# Nanobody variants against a Georgenia STAS domain-containing protein

Target, a STAS domain-containing protein from Georgenia: MTHLPQHGLQPGDSAAATRDAVAVLLSNARTRLVVSGRIDRDMDSELAVAVQECVAAGAPVDVDARTVRLMDSAGVVRLRRLAGVLPTRVIQPPDTMRFVLSVTGLDHQLEILDQCPPFPE

Starting nanobody, numbered sequentially along the chain: QVQLVESGGGLVQAGGSLKVSCAASGRTISDLHLAWFRQAPGKEREFVSGISRDGITYYADSVKGRFTISRDNTKNTVSLQMDSLKPEDTAVYYCAAIDLLEVGGIVTDFNFYWGQGTQVTVSS

Predicted starting complex, target first:
């Protein structure tokens, strides 16, 4: 899904359409990497920067995946790098992401959480 | 390259059963991971069920206990048996295949292939 303008998505564009976004939330104990929408080639440069921020911070990472709609091979590459260098957990991935984590073997390199833990201070 | 063609869709009453099948051509499915997705009007395409090349099965919560995915590598097909159908199961059902590219036992990329879809309609 290539591109429309940066803010082309309107609140009413689709009830199921979540904005494609990535953010890093730092804390004294754990980093939270929030990803939403499509984890694909269009997100890859932003995701690469976010993963580098997580690695630089050095804390274990919780990936908030609750609003992910899709993940392709670009996303797998970035999450594999992250899980290879930091303890990584994935919060409540949707079924489509669970399937990709399983068939790529990435689920052996990280933990899947069925509940969202509190974000530490 | 692989081509996927779904069949077996149709109209069925709530509580009934239906089996959709997907025939692959161009290559064997023995090295492919296979899945069924569905899309109702006005909604995003959603995951229904998957089966790894090793036979491990996955189901969306909404279909667990009612749907059964299977593969037949000799017939080059993947099927979805749908029991206890509900009106909310009404959708176009799509067969999908994931072909992994591995280097040294590590997945470095994958290709994603889709069929054209088959309509399933569940009447109340």
């Amino acid at each position: 899904m290539t591109h429309l303008p940066q803010h082309g998505l309107q609140p009413g564009d689709s009830a199921a359409a979540t904005r494609d976004a990535v953010a890093v939330l730092l804390s004294n104990a754990r980093t939270r990497l929030v990803v939403s929408g499509r984890i694909d080639r269009d997100m890859d440069s932003e995701l690469a920067v976010a993963v580098q921020e997580c690695v630089a911070a050095g804390a274990p990472v919780d990936v908030d995946a609750r609003t992910v709609r899709l993940m392709d091979s670009a996303g797998v590459v970035r999450l594999r790098r992250l899980a290879g260098v930091l303890p990584t957990r994935v919060i409540q991935p949707p079924d489509t992401m669970r399937f990709v984590l399983s068939v790529t073997g990435l689920d052996h390199q990280l933990e899947i959480l069925d509940q969202c833990p509190p974000f530490p201070e | 390259q692989v081509q996927l063609v779904e069949s077996g869709g149709g109209l069925v009453q709530a509580g009934g059963s239906l089996k959709v099948s997907c025939a692959a051509s161009g290559r064997t499915i023995s090295d492919l991971h296979l899945a069924w997705f569905r899309q109702a009007p006005g909604k995003e395409r959603e995951f229904v069920s998957g089966i790894s090349r090793d036979g491990i099965t996955y189901y969306a919560d909404s279909v667990k206990g009612r749907f059964t995915i299977s593969r037949d590598n000799t017939k080059n097909t993947v099927s979805l048996q749908m029991d206890s159908l509900k009106p909310e199961d009404t959708a176009v059902y799509y067969c999908a295949a994931i072909d992994l590219l591995e280097v040294g036992g590590i997945v470095t990329d994958f290709n994603f292939y889709w069929g054209q879809g088959t309509q399933v309609t569940v009447s109340s």

All structures and effects described here are computed, and none has been measured.

## I56K/I98L

In the binder, I56 of CDR2 has no stable target contact, while I98 of CDR3 packs against target F99. Scored against the target, this variant shows essentially no change in predicted affinity. K56 stays clear, and L98 only grazes target V103. The starting design remains the template.

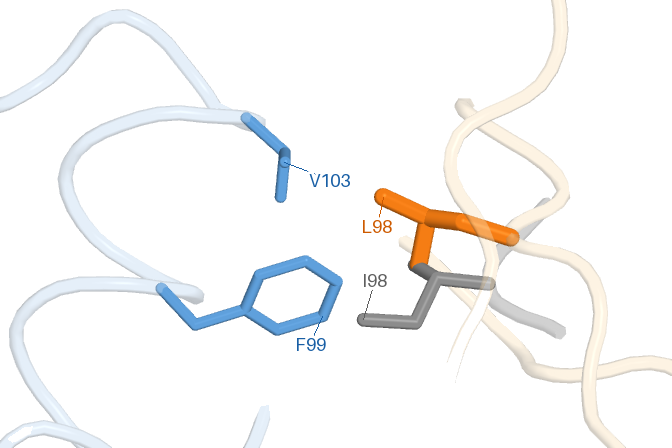
I98L beside target F99 and V103, with the old side chain gray, the new one orange and the target's residues blue. Here and below, any dashes link polar atoms that lie close in one sampled model; the description keeps to bonds found in a majority of the models.

## I98L/T108I

The change at I98 recurs, now with one at CDR3 residue T108, which brushes target V77. The takeaway is that predicted binding holds steady. L98 lightly touches target F99 and V103, and I108 still only brushes V77, so the added hydrophobic surface probably stays unburied. Neither change is kept.

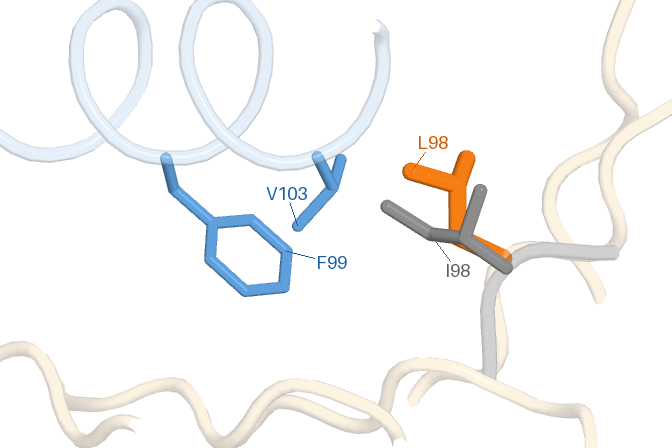
I98L with target F99 and V103.

## Y58R/V107I

CDR2 residue Y58 packs against target F99 and S102 and hydrogen-bonds to S102; CDR3 residue V107 rests on target T104. With both replaced, engagement is expected to be severely impaired, and the template stands. No reliable pose emerges. Arginine may be repelled by target R98, but its effect cannot be separated from that of V107I.

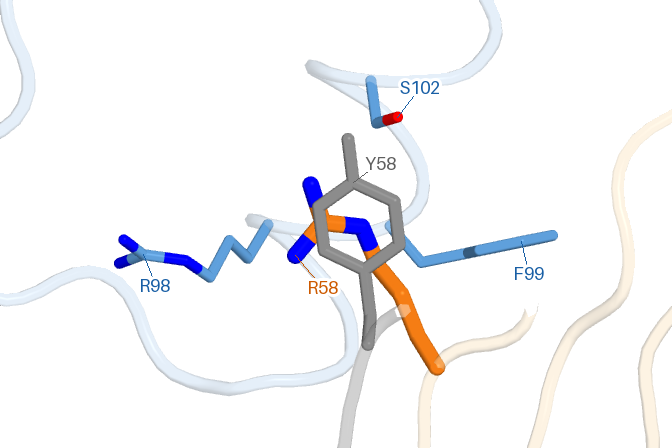
Y58R with target R98, F99 and S102.

## T108E

Binder T108 lies at the interface edge, by target V77. The variant scores about the same as the template in predicted affinity and is not adopted. E108 remains peripheral, which may explain the tolerance. Elsewhere, target D95 gains packing from binder Y58 and a backbone hydrogen bond from binder Y59.

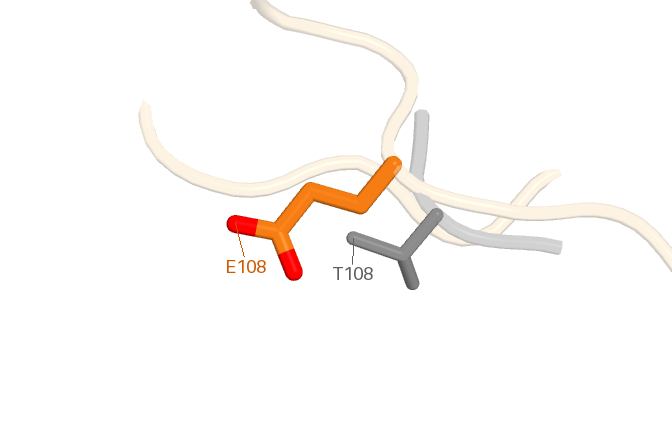
T108E, with no target residue near enough to be drawn.

## Y58F/T108E

This variant pairs the same glutamate with removal of the Y58 hydroxyl, which bonds to target S102. Here, predicted binding improves, and both changes enter the template. F58 packs against target R98, F99 and S102, while target D95 gains the binder Y59 backbone bond and a salt bridge from framework K64. Since T108E alone is neutral, Y58F is the likely cause: a plain ring may suit this patch better than a hydroxylated one.

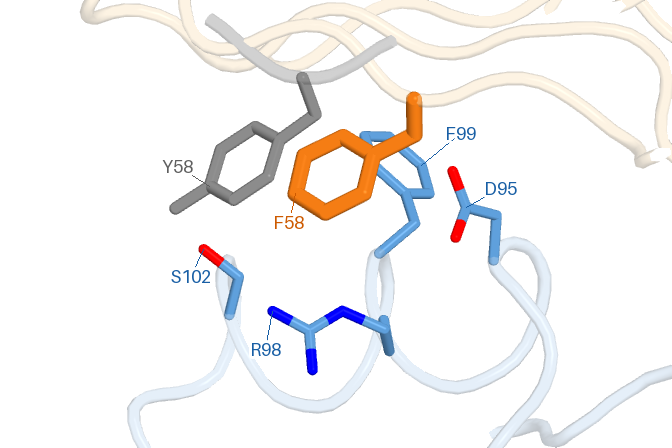
Y58F with target D95, R98, F99 and S102.

## F58M/F110Y

Binder F58 covers target R98, F99 and S102, and CDR3 residue F110 sits among target D72, S73, V76, V100 and T104. If the binder takes on these changes, engagement will likely be greatly weakened, so neither is kept. The complex cannot be modelled with confidence. Either losing a flat ring at 58 or burying a hydroxyl at 110 could be responsible.

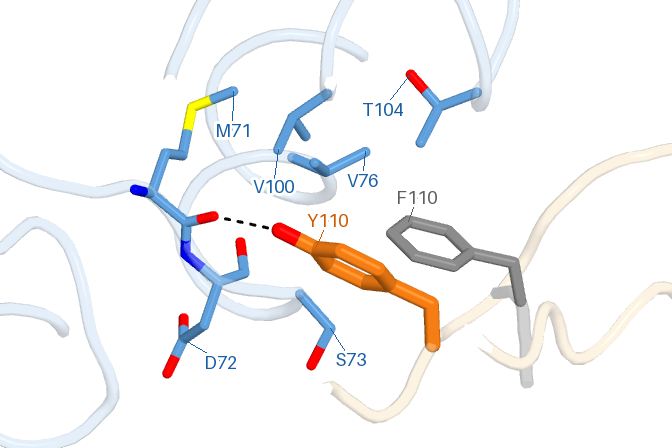
F110Y among target M71, D72, S73, V76, V100 and T104.

## I98L

Binder I98, which contacts target F99, is now changed alone. The variant shows no appreciable change in computed affinity, and the template stands. L98 also packs against F99, suggesting that either branched hydrophobic side chain serves.

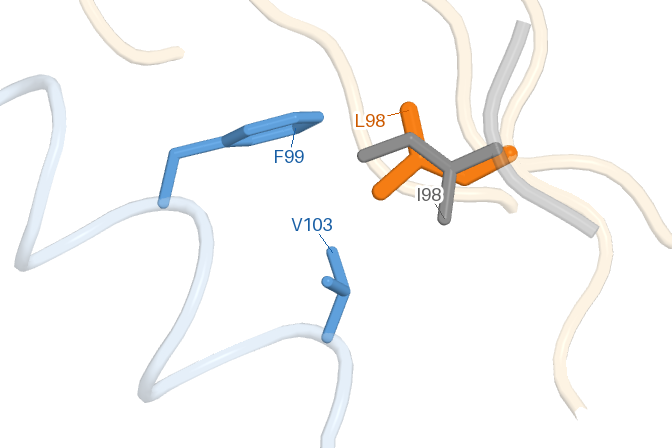
I98L beside target F99 and V103.

## H33Y/Y59N/I98M

CDR1 residue H33 packs against target F99 and V103, the binder Y59 backbone bonds to target D95, and binder I98 touches F99. The result is a sharp deterioration in predicted binding, and the variant is dropped. Y33 retains only V103, M98 reaches both F99 and V103, and N59 loses contact. Binder A60 and D61 meet D95 instead, bringing like charges together, while the salt bridges from binder K64 to D95 and binder E44 to target R38 disappear. This rearrangement plausibly explains the loss, though no single change is isolated.

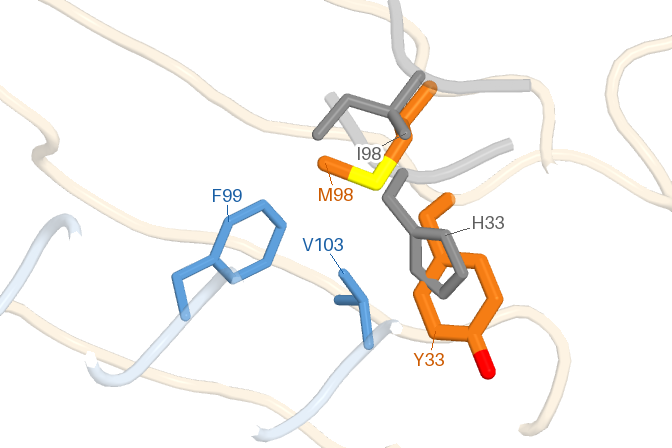
I98M and H33Y with target F99 and V103.

## I56K/L101I/F112Y

None of binder I56, L101 or F112, the latter two in CDR3, makes a lasting target contact. With these changes, engagement is expected to be enhanced, and all three join the template. K56 grazes target S102, Y112 grazes target F99 and V100, and I101 stays clear. Such faint contacts neither explain the gain nor identify its source.

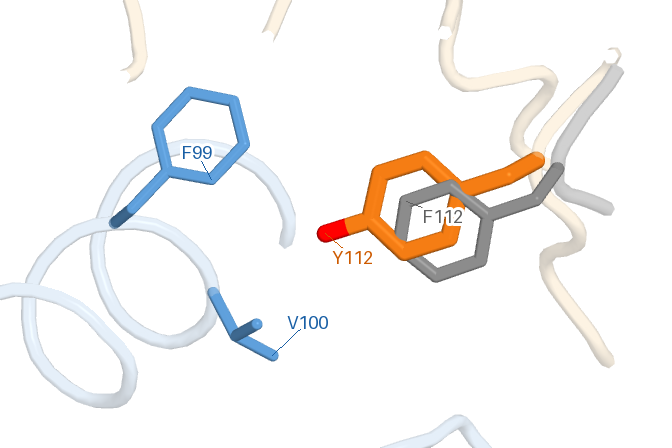
F112Y with target F99 and V100.

## G50K/I106M

CDR2 residue G50 lies lightly against target F99, and CDR3 residue I106 against target R80. This variant shows a loss in predicted affinity and is set aside. K50 packs against F99 and hydrogen-bonds to target S102, while M106 loses contact. The pose shifts: framework F37 meets target D95, T96 and F99, but binder F47 leaves T96 and binder E44 loses its salt bridges to target R38 and R69. Lysine may need more room than position 50 offers.

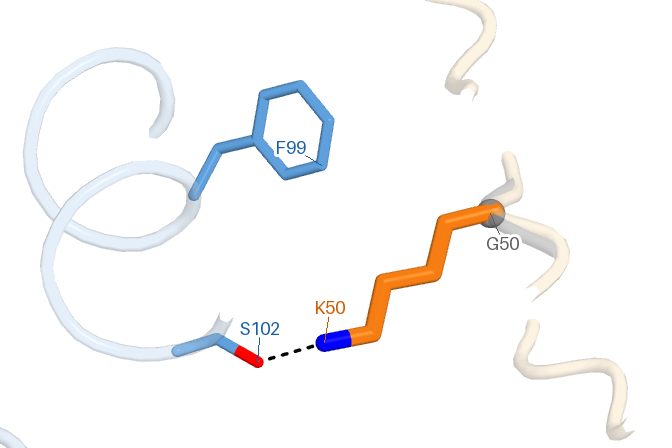
G50K with target F99 and S102, the old binder overlaid on the new pose.

## D109G

CDR3 residue D109 hydrogen-bonds to target S73. The takeaway for this change is that modelled binding improves, so it enters the template. G109 hardly touches S73, but two backbone hydrogen bonds appear, from binder F110 to S73 and from binder V107 to target R80. Glycine's flexibility probably lets the loop settle against the target helix, more than repaying the lost bond.

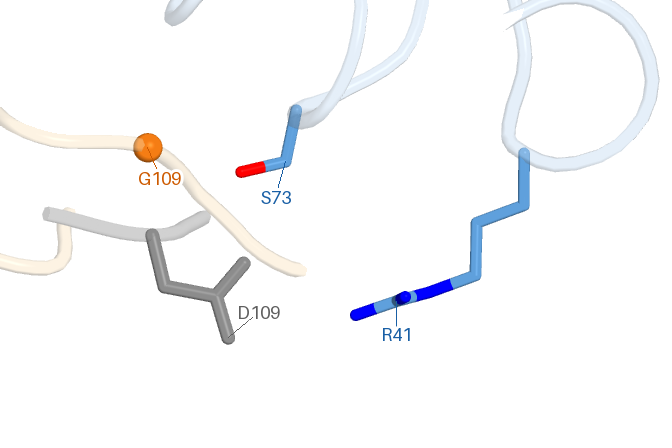
D109G with target R41 and S73.

## F58D/V107N

Binder F58 now packs against target D95, R98, F99 and S102, while binder V107 rests on target T104 and bonds to R80 through its backbone. These replacements are expected to impair engagement severely and are not kept. D58 makes no stable contact, and N107 bonds to R80 but leaves T104. The Y59–D95 and E44–R38 links (binder residue first) also break. New contacts, including a bond from binder Y112 to the target M71 backbone, apparently cannot replace the hydrophobic packing.

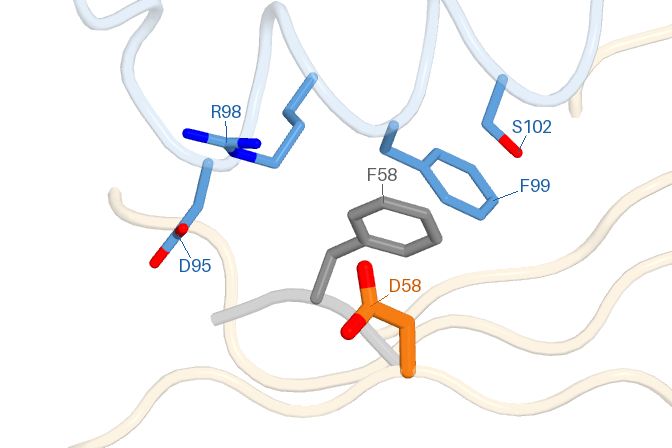
F58D with target D95, R98, F99 and S102.

## F58L/Y59F

This variant replaces the same binder ring and its neighbor Y59, whose backbone bonds to target D95. It shows a large loss in predicted affinity, leaving the template in place. L58 reaches only target R98 and F99, and F59 scarcely meets D95. The bond from binder F110 to target S73 and the bridge from binder E44 to target R38 are also lost. Leucine may cover too little of the helix, although Y59F could contribute.

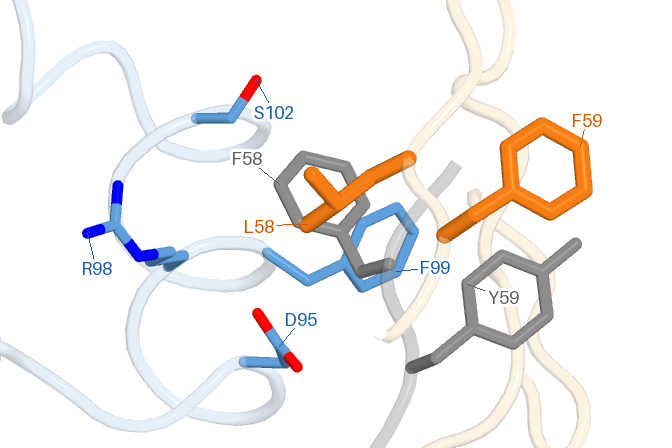
F58L and Y59F with target D95, R98, F99 and S102.

## V107Q

Binder V107 contacts target T104 and, through its backbone, R80. With glutamine there, predicted binding deteriorates, and valine is retained. Q107 still packs against T104 but loses the R80 bond, suggesting that compact, branched valine helps position the loop backbone.

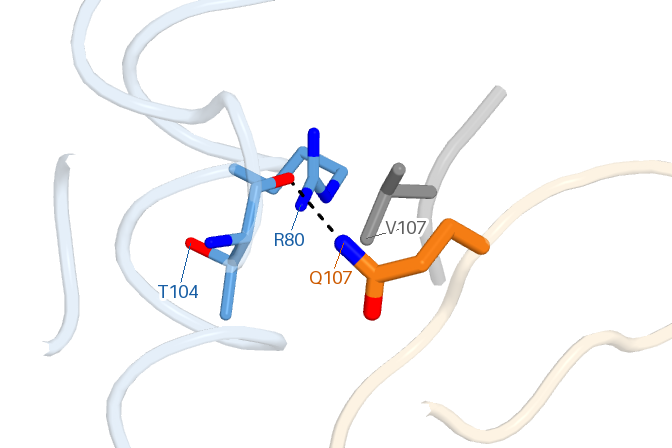
V107Q with target R80 and T104.

## A35W/F58Y/G109N

CDR1 residue A35 and binder F58 both pack against target F99, and binder G109 skims target S73. If the binder takes on all three changes, engagement will likely be far weaker, so the template stands. No dependable pose is found. Tryptophan may crowd F99, though the other changes also undo earlier favorable ones.

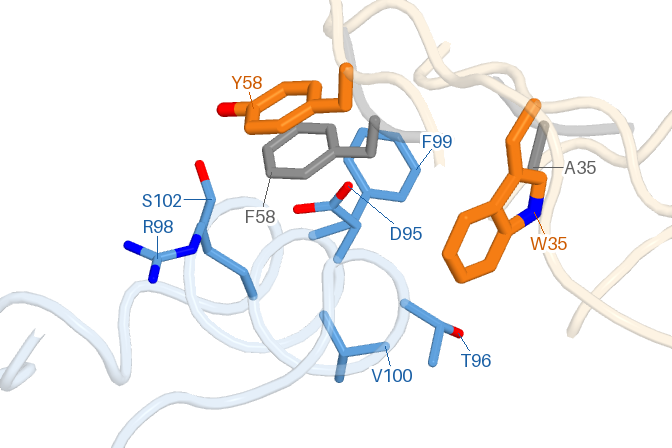
F58Y and A35W with target D95, T96, R98, F99, V100 and S102.

## G50T/F110W

Binder G50 borders target F99, and binder F110 fills the site around target V76 and V100. This variant shows a steep loss in computed affinity and is discarded. Its placement on the target is uncertain. Both changes add bulk, and either could overfill its site.

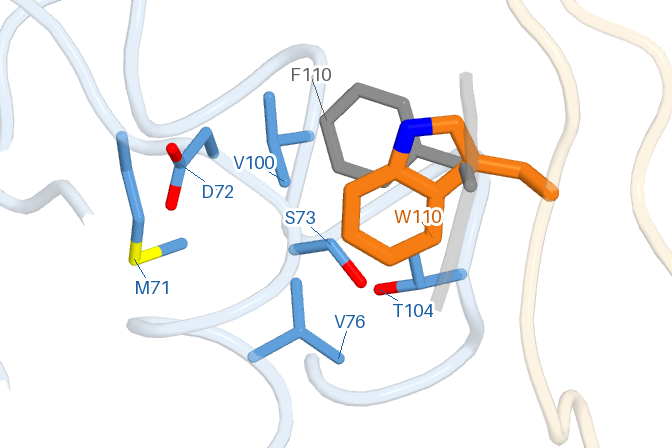
F110W among target M71, D72, S73, V76, V100 and T104, the variant overlaid on the earlier design's pose.

## S52I/L100N

CDR2 residue S52 grazes target F99 and V103, and CDR3 residue L100 packs against target T104. Here, predicted binding holds steady, and the template is unchanged. I52 packs against target F99 and S102, N100 bonds to the target V103 backbone, and binder I106 meets target R80. These gains may simply offset the lost leucine packing.

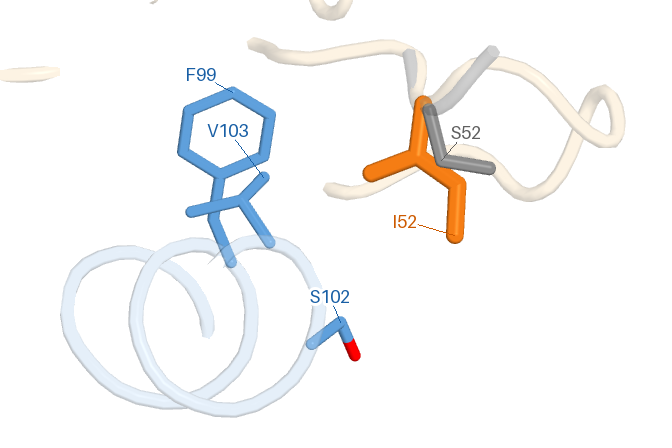
S52I with target F99, S102 and V103.

## F58Y/Y59F/Y112V

Binder F58 and Y59 both contact target D95, while binder Y112 brushes target F99 and V100. With these changes, engagement is expected to be impaired, and none is kept. Y58 regains the hydrogen bond to target S102 but no longer packs against D95. F59 keeps its backbone bond, and V112 loses contact. The result fits a preference for phenylalanine at 58 without isolating it.

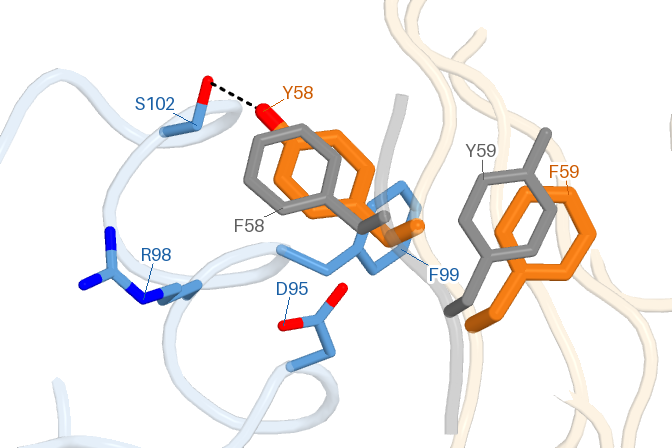
F58Y and Y59F with target D95, R98, F99 and S102.

## The best design

The best design carries I56K/Y58F/L101I/T108E/D109G/F112Y. It is predicted to bind far better than the starting nanobody, with a confidently modelled interface.

Final sequence: QVQLVESGGGLVQAGGSLKVSCAASGRTISDLHLAWFRQAPGKEREFVSGISRDGKTFYADSVKGRFTISRDNTKNTVSLQMDSLKPEDTAVYYCAAIDLIEVGGIVEGFNYYWGQGTQVTVSS

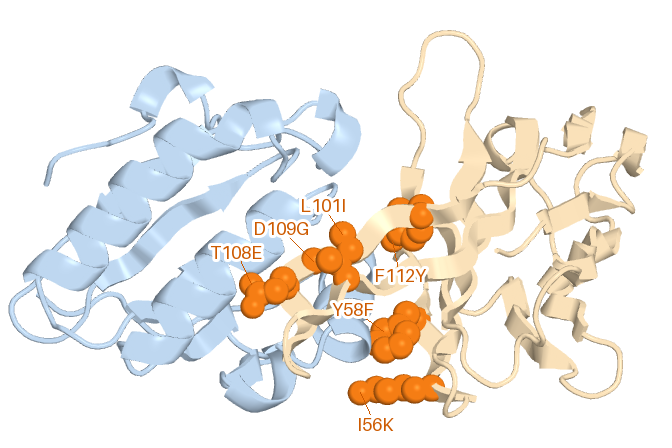
The final complex, with the target pale blue, the binder pale orange and side chains that differ from the start as orange spheres.

## What the target wants from a binder

The predictions favor hydrophobic coverage of the target helix from D95 to T104. Binder A35, F47, F58 and I98 surround target F99, while H33 meets target V103 and L100 meets target T104. Phenylalanine is the preferred residue at binder position 58, and isoleucine or leucine serves at 98.

In CDR3, they favor F110 against target V76 and V100, valine at 107 and glycine at 109, a combination that allows backbone bonds to target S73 and R80. Binder position 108 tolerates varied chemistry. Polar anchors complete the interface: binder E44 pairs with target R38 and R69, and binder K64 and the Y59 backbone hold target D95.

The predictions disfavor glutamine at binder position 107. They also caution against non-aromatic residues at 58 and added bulk at 35, 50 or 110, although those changes are seen only in combination with others.